# Design review: a nanobody against a DUF2794 domain-containing protein

Target, a DUF2794 domain-containing protein from Alphaproteobacteria: MTEQPSSNFFNVKIRSQNRLAAVFPVQFSRRELNDILSIYGTGVINGEWRDYAIDHLGDRAIFSIFRRSSEVPLYRVEKHPALEKRQGLYSVITATGLILKRGHELKNVLKVFDKRKFRVVE

Starting nanobody, numbered sequentially along the chain: DVQLVESGGGVVQPGGSLRLSCVASGYTFDFLEIGWYRQAPGKEREKVAHILGKSIIGYADSAKGRFTISRDESKNTVYLQMNSLRPEDTAAYYCRAIGWEGLPSYWGQGTLVTVSS

In silico complex, binder last:
């Protein structure tokens, strides 16, 4: 599988809502991406994670973490605004769809990855 | 608008070294990802190395141990130090930058590296 910078981003250009249908994609902010990349870097350093993808969709933004680009993502970090006032804006989801952690603050949700330190020691 | 200009390519013998430079003009040198790709004749373009955010560095297996990516923010420049070059490293080398707001953002025009005796 080539490591081409294929767009895992939404390529749909959505025009203004005024007279035409428009969907403004959900995006991670720079602060959010910095927080995610900080955690991602630990997985890269220890050799567990090799690739990532970012998708900005109509209803959510997804940062996908891969062991190898030819496989399903090991984890997805999602920002889902419709859930902000309910279960929380952010979640970490496994390849099987299991939600490992959900909450209102990204740094807290990302702490689910801190347990990897103990697993790596084994 | 950001423009990326690569330089430092050339012809070297096997075992030799080259340092590629990619200068970003325009706004500040502040990207989600900046890195190097290469394309050998008849082959698909492939990633060689990248820097994510400020300091997260990754290498393709073919480059690991021989190539070093680095940057100098004061010069808006990213480098690829290539050591122990082999004939299979012969390719056009491209710099790529991905902005914080979306992908893909920018590609350079490329610099040619030829490794032959």
């Amino acid at each position: 599988m080539t490591e081409q910078p294929s767009s895992n981003f939404f390529n749909v250009k959505i025009r203004s809502q005024n007279r035409l249908a428009a969907v403004f994609p959900v995006q991670f902010s720079r602060r959010e991406l910095n927080d995610i990349l900080s955690i991602y870097g630990t997985g890269v350093i220890n050799g567990e994670w090799r690739d990532y993808a970012i998708d900005h969709l109509g209803d959510r933004a997804i940062f996908s973490i891969f062991r190898r680009s030819s496989e399903v993502p090991l984890y997805r970090v999602e920002k889902h605004p419709a859930l902000e006032k309910r279960q929380g804006l952010y979640s970490v989801i496994t390849a099987t769809g299991l939600i490992l952690k959900r909450g209102h603050e990204l740094k807290n949700v990302l702490k689910v990855f801190d347990k990897r330190k103990f697993r790596v020691v084994e | 608008d950001v423009q990326l200009v690569e330089s430092g390519g050339g012809v070297v013998q096997p075992g030799g070294s080259l340092r590629l430079s990619c200068v970003a003009s325009g706004y500040t040198f502040d990207f989600l990802e900046i890195g190097w790709y290469r394309q050998a004749p008849g082959k698909e373009r492939e990633k060689v190395a990248h820097i994510l955010g400020k300091s997260i560095i990754g290498y393709a297996d073919s480059a690991k141990g021989r190539f070093t990516i680095s940057r100098d923010e004061s010069k808006n420049t990213v480098y690829l130090q290539m050591n122990s070059l082999r004939p299979e490293d012969t390719a056009a080398y491209y710099c790529r930058a991905i902005g914080w707001e979306g992908l893909p953002s920018y590609w350079g025009q490329g610099t040619l590296v030829t490794v032959s005796s």

Every structure and binding outcome here came from computation, not experiment.

Variant 1. The takeaway for p.Ile57Leu was that predicted binding deteriorated. The edit moved a side-chain branch in the binder's CDR2 while keeping size and hydrophobicity. Neither design settled into a reliable pose, so no contact could explain the drop. The starting design remained the baseline.

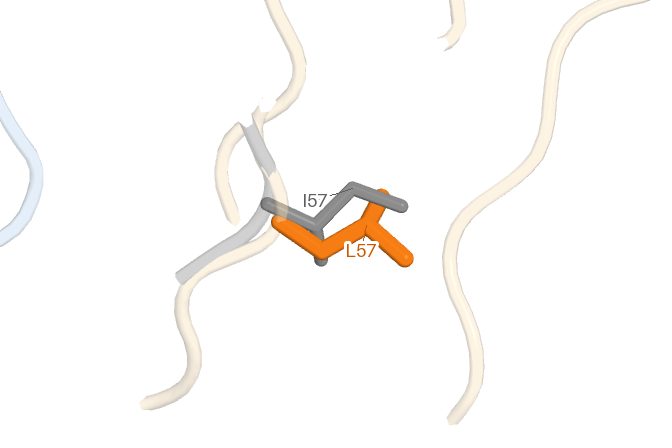
Close-up of p.Ile57Leu, with the old side chain gray and the new one orange; target residues, blue in these close-ups, are too distant to be drawn here. Only one of the repeated predictions is pictured each time, with dashes for its possible hydrogen bonds; the description keeps to bonds found in a majority of the models.

Variant 2. The edit p.Gly53Glu in the binder's CDR2 was expected to raise affinity greatly. Where the baseline had no dependable pose, this variant had one, with Glu53 against the target's helical Leu37. No salt bridge appeared for it, so its methylene groups or a stiffer loop may have mattered more than its charge. This became the baseline.

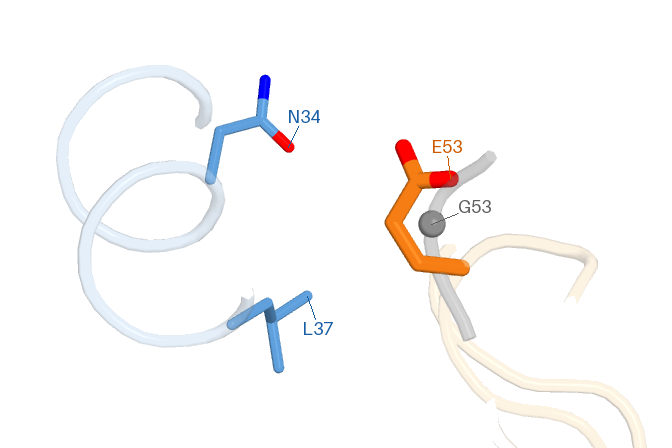
Close-up of p.Gly53Glu with target residues Asn34 and Leu37.

Variant 3. Put simply, p.Leu52Met + p.Glu53Phe + p.Ile57His made the modelled binder stick far less tightly. In the baseline's CDR2, Leu52 had nestled against target Leu37, Tyr40 and Tyr52, Glu53 had rested on Leu37, and Ile57 had grazed Val44. The variant had no reliable pose. Flexible methionine and bulky phenylalanine may have fitted that hydrophobic patch poorly, but no edit was isolated.

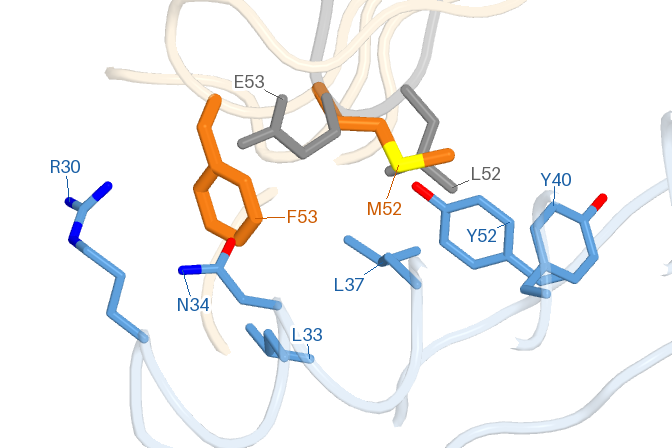
Close-up of p.Leu52Met + p.Glu53Phe with target residues including Leu37, Tyr40 and Tyr52.

Variant 4. For p.Phe29Gly, the prediction was a probable impairment. Neither side of this CDR1 swap made lasting contact with the target, yet the pose shifted. Replacing an aromatic ring with glycine may have loosened the loop, an effect the contacts alone could not show.

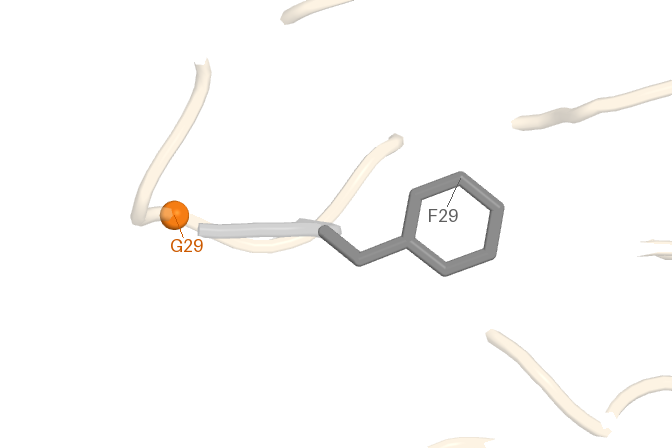
Close-up of p.Phe29Gly, with no target residue near enough to be drawn.

Variant 5. Per the model, p.Trp100Asp probably impaired recognition severely. The binder's Trp100, in CDR3, had lain against target Arg30 and Leu33. In a different pose, Asp100 packed against Arg30, formed a salt bridge with it and hydrogen-bonded to its backbone, while its own backbone bonded to target Gln27. These polar contacts apparently could not replace the broad indole surface.

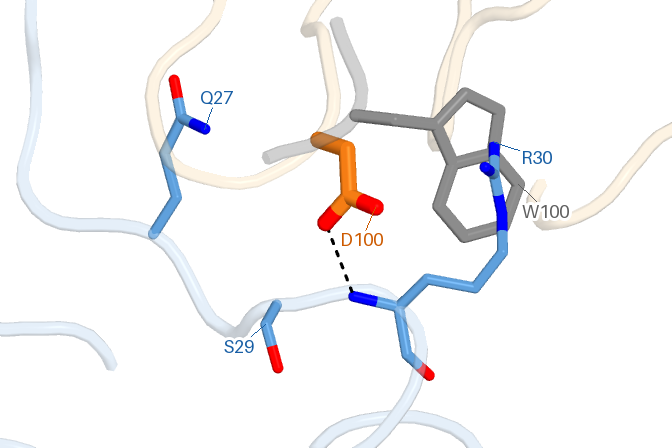
Close-up of p.Trp100Asp with target residues Gln27, Ser29 and Arg30.

Variant 6. The p.Leu52Arg + p.Glu53Gln + p.Gly58Ala variant looked like a far worse binder than the baseline in the prediction. Its pose was uncertain, leaving no dependable counterpart to the hydrophobic contacts of binder Leu52 and Glu53, or to Gly58's faint touch on target Arg50. Putting a charge against target Leu37 and two tyrosines was a plausible cause, though the other CDR2 edits could have contributed.

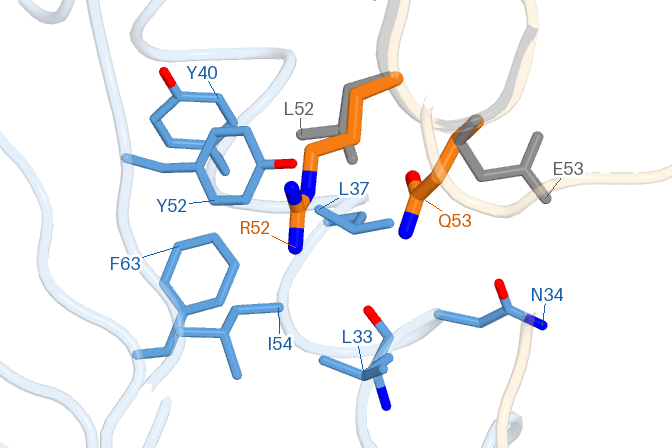
Close-up of p.Leu52Arg + p.Glu53Gln with target residues including Leu37, Tyr40 and Tyr52.

Variant 7. The takeaway for p.Leu52Gly + p.Ile56Phe was that computed binding deteriorated sharply. Binder Ile56 had covered target Tyr40, Gly41 and Val44, beside the patch held by Leu52. With both changed, no convincing pose remained. Glycine may have left a cavity, and phenylalanine may have been too large to sit so close to the helix.

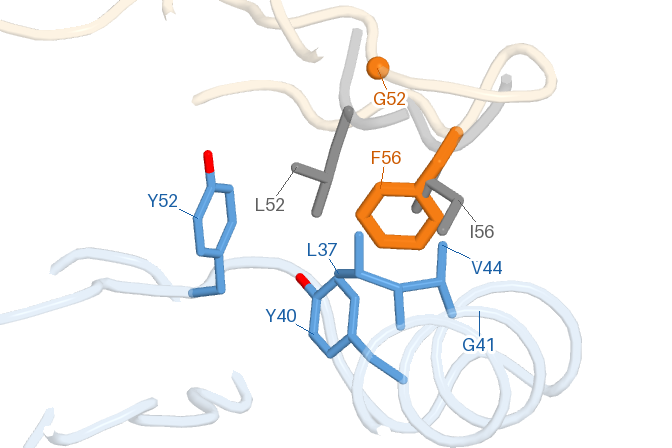
Close-up of p.Leu52Gly + p.Ile56Phe with target residues Leu37, Tyr40, Gly41, Val44 and Tyr52.

Variant 8. The edits p.Leu32Tyr + p.Leu52Trp in the binder were expected to lower affinity greatly. Leu32 in CDR1 had packed against target Leu33, and Leu52 against the neighboring patch. The variant lacked a reliable pose, perhaps because the aromatics crowded spaces that suited leucine. Every replacement of Leu52 so far had come with other edits, so its own importance remained an inference.

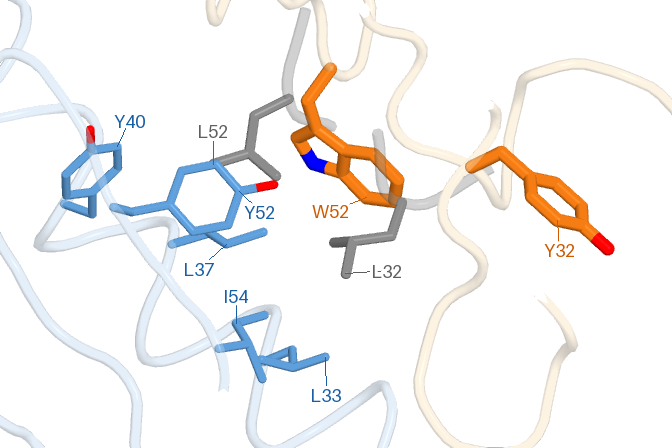
Close-up of p.Leu32Tyr + p.Leu52Trp with target residues including Leu33, Leu37 and Tyr52.

Variant 9. Put simply, p.Ile98Leu made the modelled binder stick far less tightly. Ile98 in CDR3 had made no persistent target contact, yet its isomer left the complex without a trustworthy pose. The contacts did not explain this; a change in loop shape was one possibility.

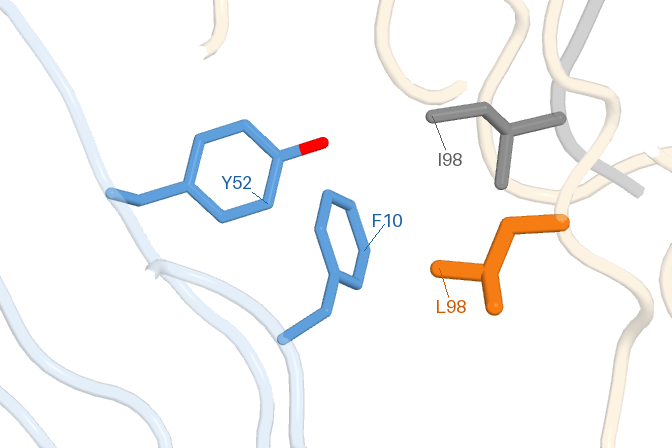
Close-up of p.Ile98Leu with target residues Phe10 and Tyr52.

Variant 10. For p.Leu32Ile + p.Trp100His, the prediction was a probable large impairment. Both original binder residues had leaned on target Leu33, with Trp100 also covering Arg30, and the variant could not be placed with confidence. Histidine's smaller, more polar ring may have covered this surface poorly, in keeping with variant 5, although the branching change at position 32 could have shared the blame.

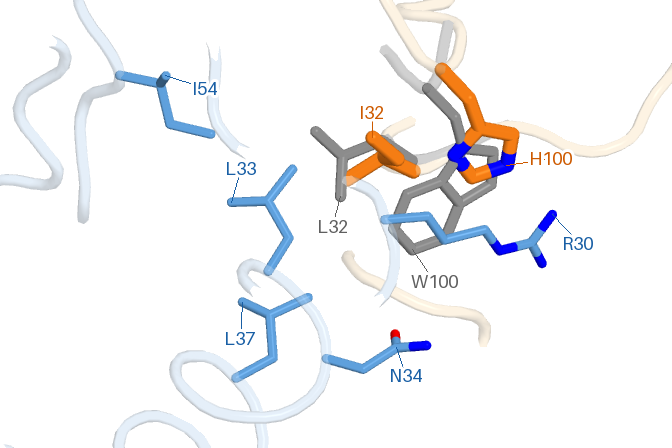
Close-up of p.Leu32Ile + p.Trp100His with target residues including Arg30, Leu33 and Leu37.

Variant 11. Per the model, p.Ile98Leu + p.Gly99Thr + p.Pro104Ile probably enhanced recognition greatly. None of these CDR3 positions had held a steady contact before, and afterwards only Leu98 brushed target Tyr52. The pose shifted, however: binder Leu103 gained packing on target Ile54 and His56, and binder Ile56 reached Leu37, while binder Glu101 left target Ser29. Removing a glycine and a proline may have reshaped the loop to present existing side chains better. Since p.Ile98Leu alone had fared badly, at least one companion edit seemed necessary. All three entered the baseline.

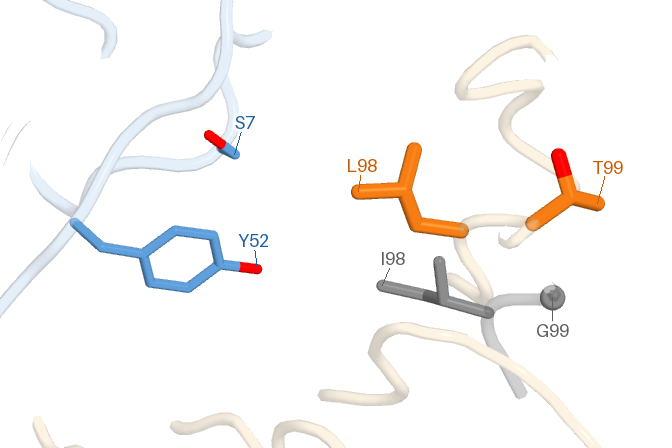
Close-up of p.Ile98Leu + p.Gly99Thr with target residues Ser7 and Tyr52.

Variant 12. The p.Asp30Ala + p.Ile56Val + p.Leu103Pro variant was modelled as a far worse binder than the baseline. It had no reliable pose, and each edit had altered a contact residue. Alanine could not keep binder Asp30's salt bridge to target Arg30, valine offered less surface to the helix, and proline may have distorted CDR3 where it met target Ile54 and His56. Their separate costs were unknown.

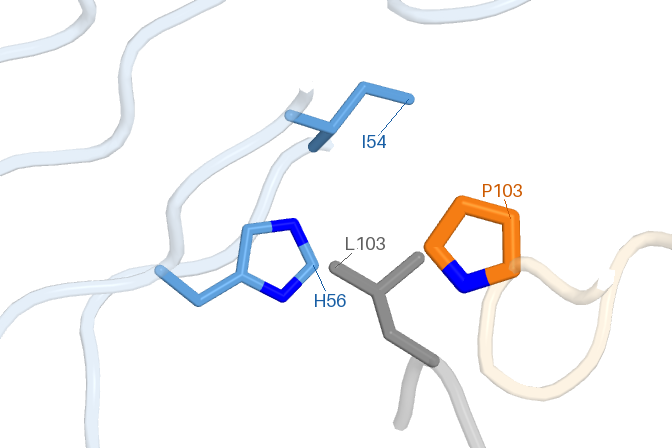
Close-up of p.Leu103Pro with target residues Ile54 and His56.

Variant 13. The takeaway for p.Ile34Met was that predicted binding held about steady. This CDR1 position made no lasting target contact with either side chain, and exchanging one hydrophobic residue for another appeared to be tolerated. The baseline kept Ile34.

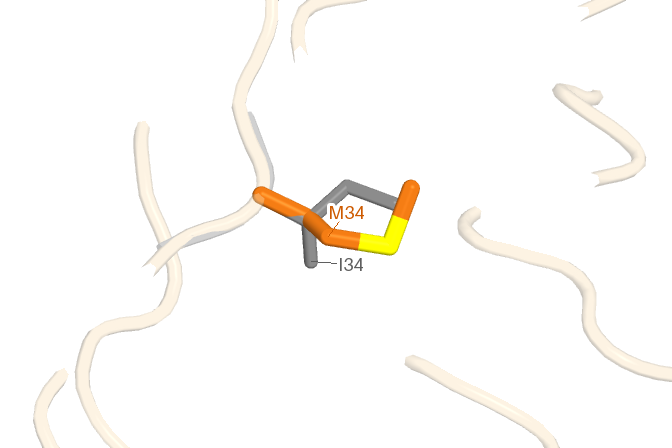
Close-up of p.Ile34Met, with no target residue near enough to be drawn.

Variant 14. The edits p.Glu53Gly + p.Ile57Leu in the binder were expected to raise affinity. Restored Gly53 only skimmed target Leu37, where glutamate had packed, and Leu57 grazed Val44 as isoleucine had. These contacts did not explain the gain. The pair ran against the lessons of variants 1 and 2, suggesting that with CDR3 remodelled the pose no longer needed Glu53. Neither edit could be credited alone, and both entered the baseline.

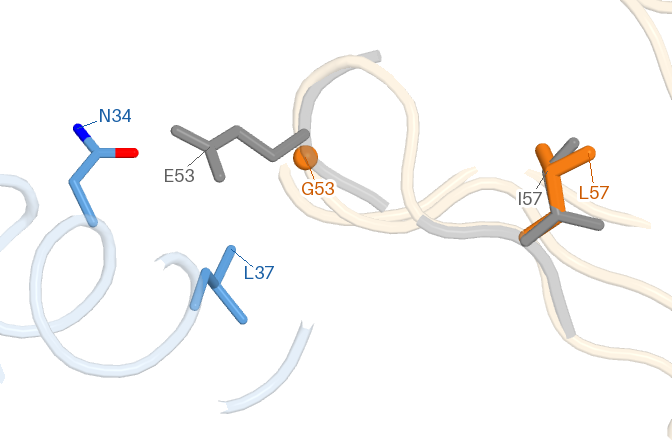
Close-up of p.Glu53Gly + p.Ile57Leu with target residues Asn34 and Leu37.

Variant 15. Put simply, p.Trp100Asp made the modelled binder stick far less tightly. By now Trp100 spanned target Arg30, Leu33, Asn34 and Leu37, and with aspartate no dependable pose was found. The same single edit had now cost heavily in two backgrounds, supporting a need for a large, mostly nonpolar side chain here.

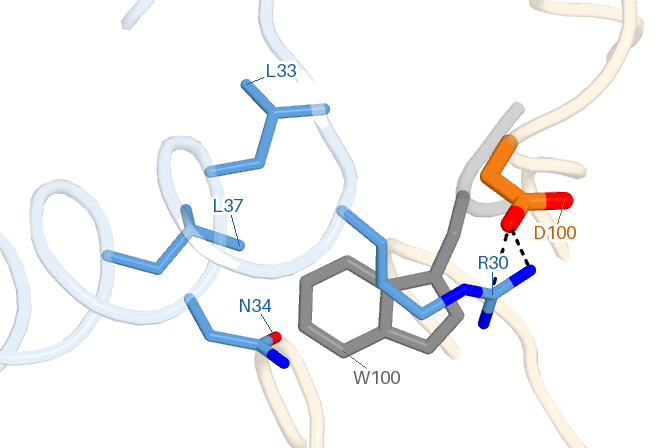
Close-up of p.Trp100Asp with target residues Arg30, Leu33, Asn34 and Leu37.

Variant 16. For p.Asp30Ser + p.Leu32Asp + p.Arg96Tyr, the prediction was a probable large impairment. Binder Asp30 had paired with target Arg30, Leu32 had lightly touched target Leu33, Leu37 and Ile54, and Arg96 in CDR3 had made no steady contact. The variant's pose was unreliable. Losing the salt bridge and placing a carboxylate beside hydrophobic residues were both plausible causes, though an indirect effect of Tyr96 could not be excluded.

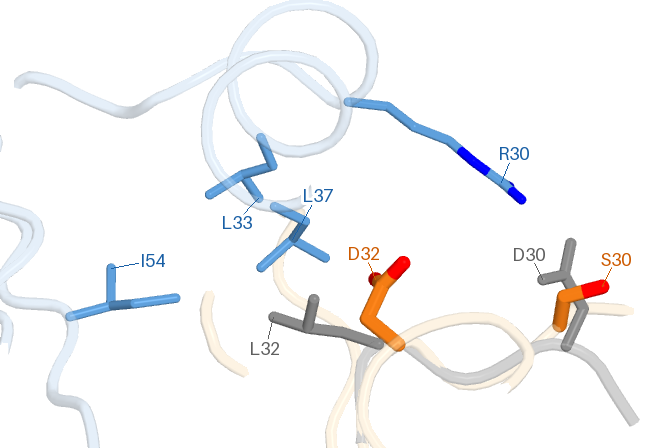
Close-up of p.Asp30Ser + p.Leu32Asp with target residues Arg30, Leu33, Leu37 and Ile54.

Variant 17. Per the model, p.Ile34Met probably left recognition intact on this baseline too. Binder position 34 again had no steady target contact before or after the edit, consistent with its earlier tolerance. The edit was not carried forward.

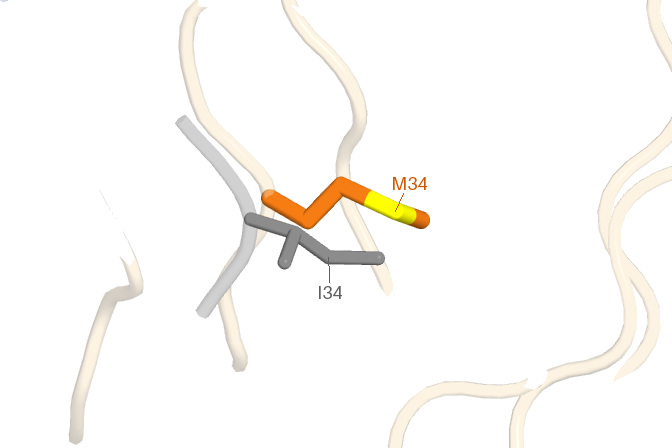
Close-up of p.Ile34Met, with no target residue within drawing range.

The best design was variant 14, which had a confidently modelled interface and was predicted to bind far better than the start. Its net edits were p.Ile57Leu + p.Ile98Leu + p.Gly99Thr + p.Pro104Ile.

Final sequence: DVQLVESGGGVVQPGGSLRLSCVASGYTFDFLEIGWYRQAPGKEREKVAHILGKSILGYADSAKGRFTISRDESKNTVYLQMNSLRPEDTAAYYCRALTWEGLISYWGQGTLVTVSS

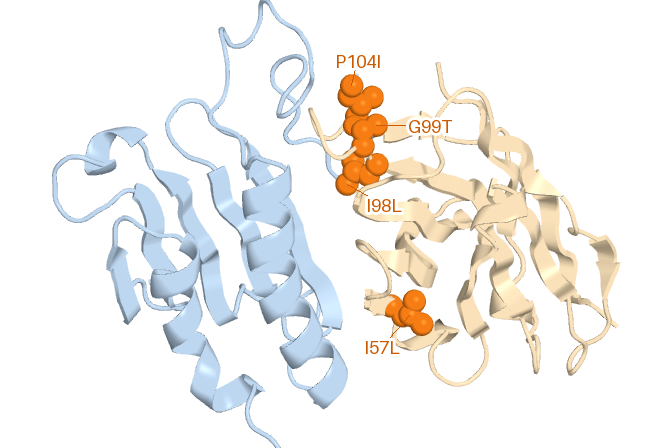
The whole final complex, with the target pale blue, the binder pale orange and side chains that differ from the start as orange spheres.

The predictions favored hydrophobic coverage of the target's helical face and adjacent strand. Binder Trp100 supplied a broad aromatic surface over target Arg30, Leu33, Asn34 and Leu37, and was the best-supported requirement. Medium-sized aliphatic residues covered the rest: Leu52 on target Leu37, Tyr40 and Tyr52, Ile56 on Leu37, Tyr40, Gly41 and Val44, and Leu103 on Ile54 and His56.

Around this core, the model paired binder Asp30 with target Arg30, framework Lys47 with target Asp51, and framework Asp61 with target Arg50 and Arg68. Binder Glu33 hydrogen-bonded to target Tyr52, against which both it and binder His50 packed. Binder Lys64 lay near the like-charged target Arg50, a possible liability. Of these residues, only Asp30 was ever edited, and never alone.

The predictions argued against a small or charged residue at binder position 100 and against glycine at 29. Less directly, they disfavored changing the size or polarity of Leu32, Leu52, Ile56 and Leu103, or removing Asp30's charge. They favored keeping Leu98, Thr99 and Ile104 together, and judging edits at 53, 57 and 98 afresh in each background.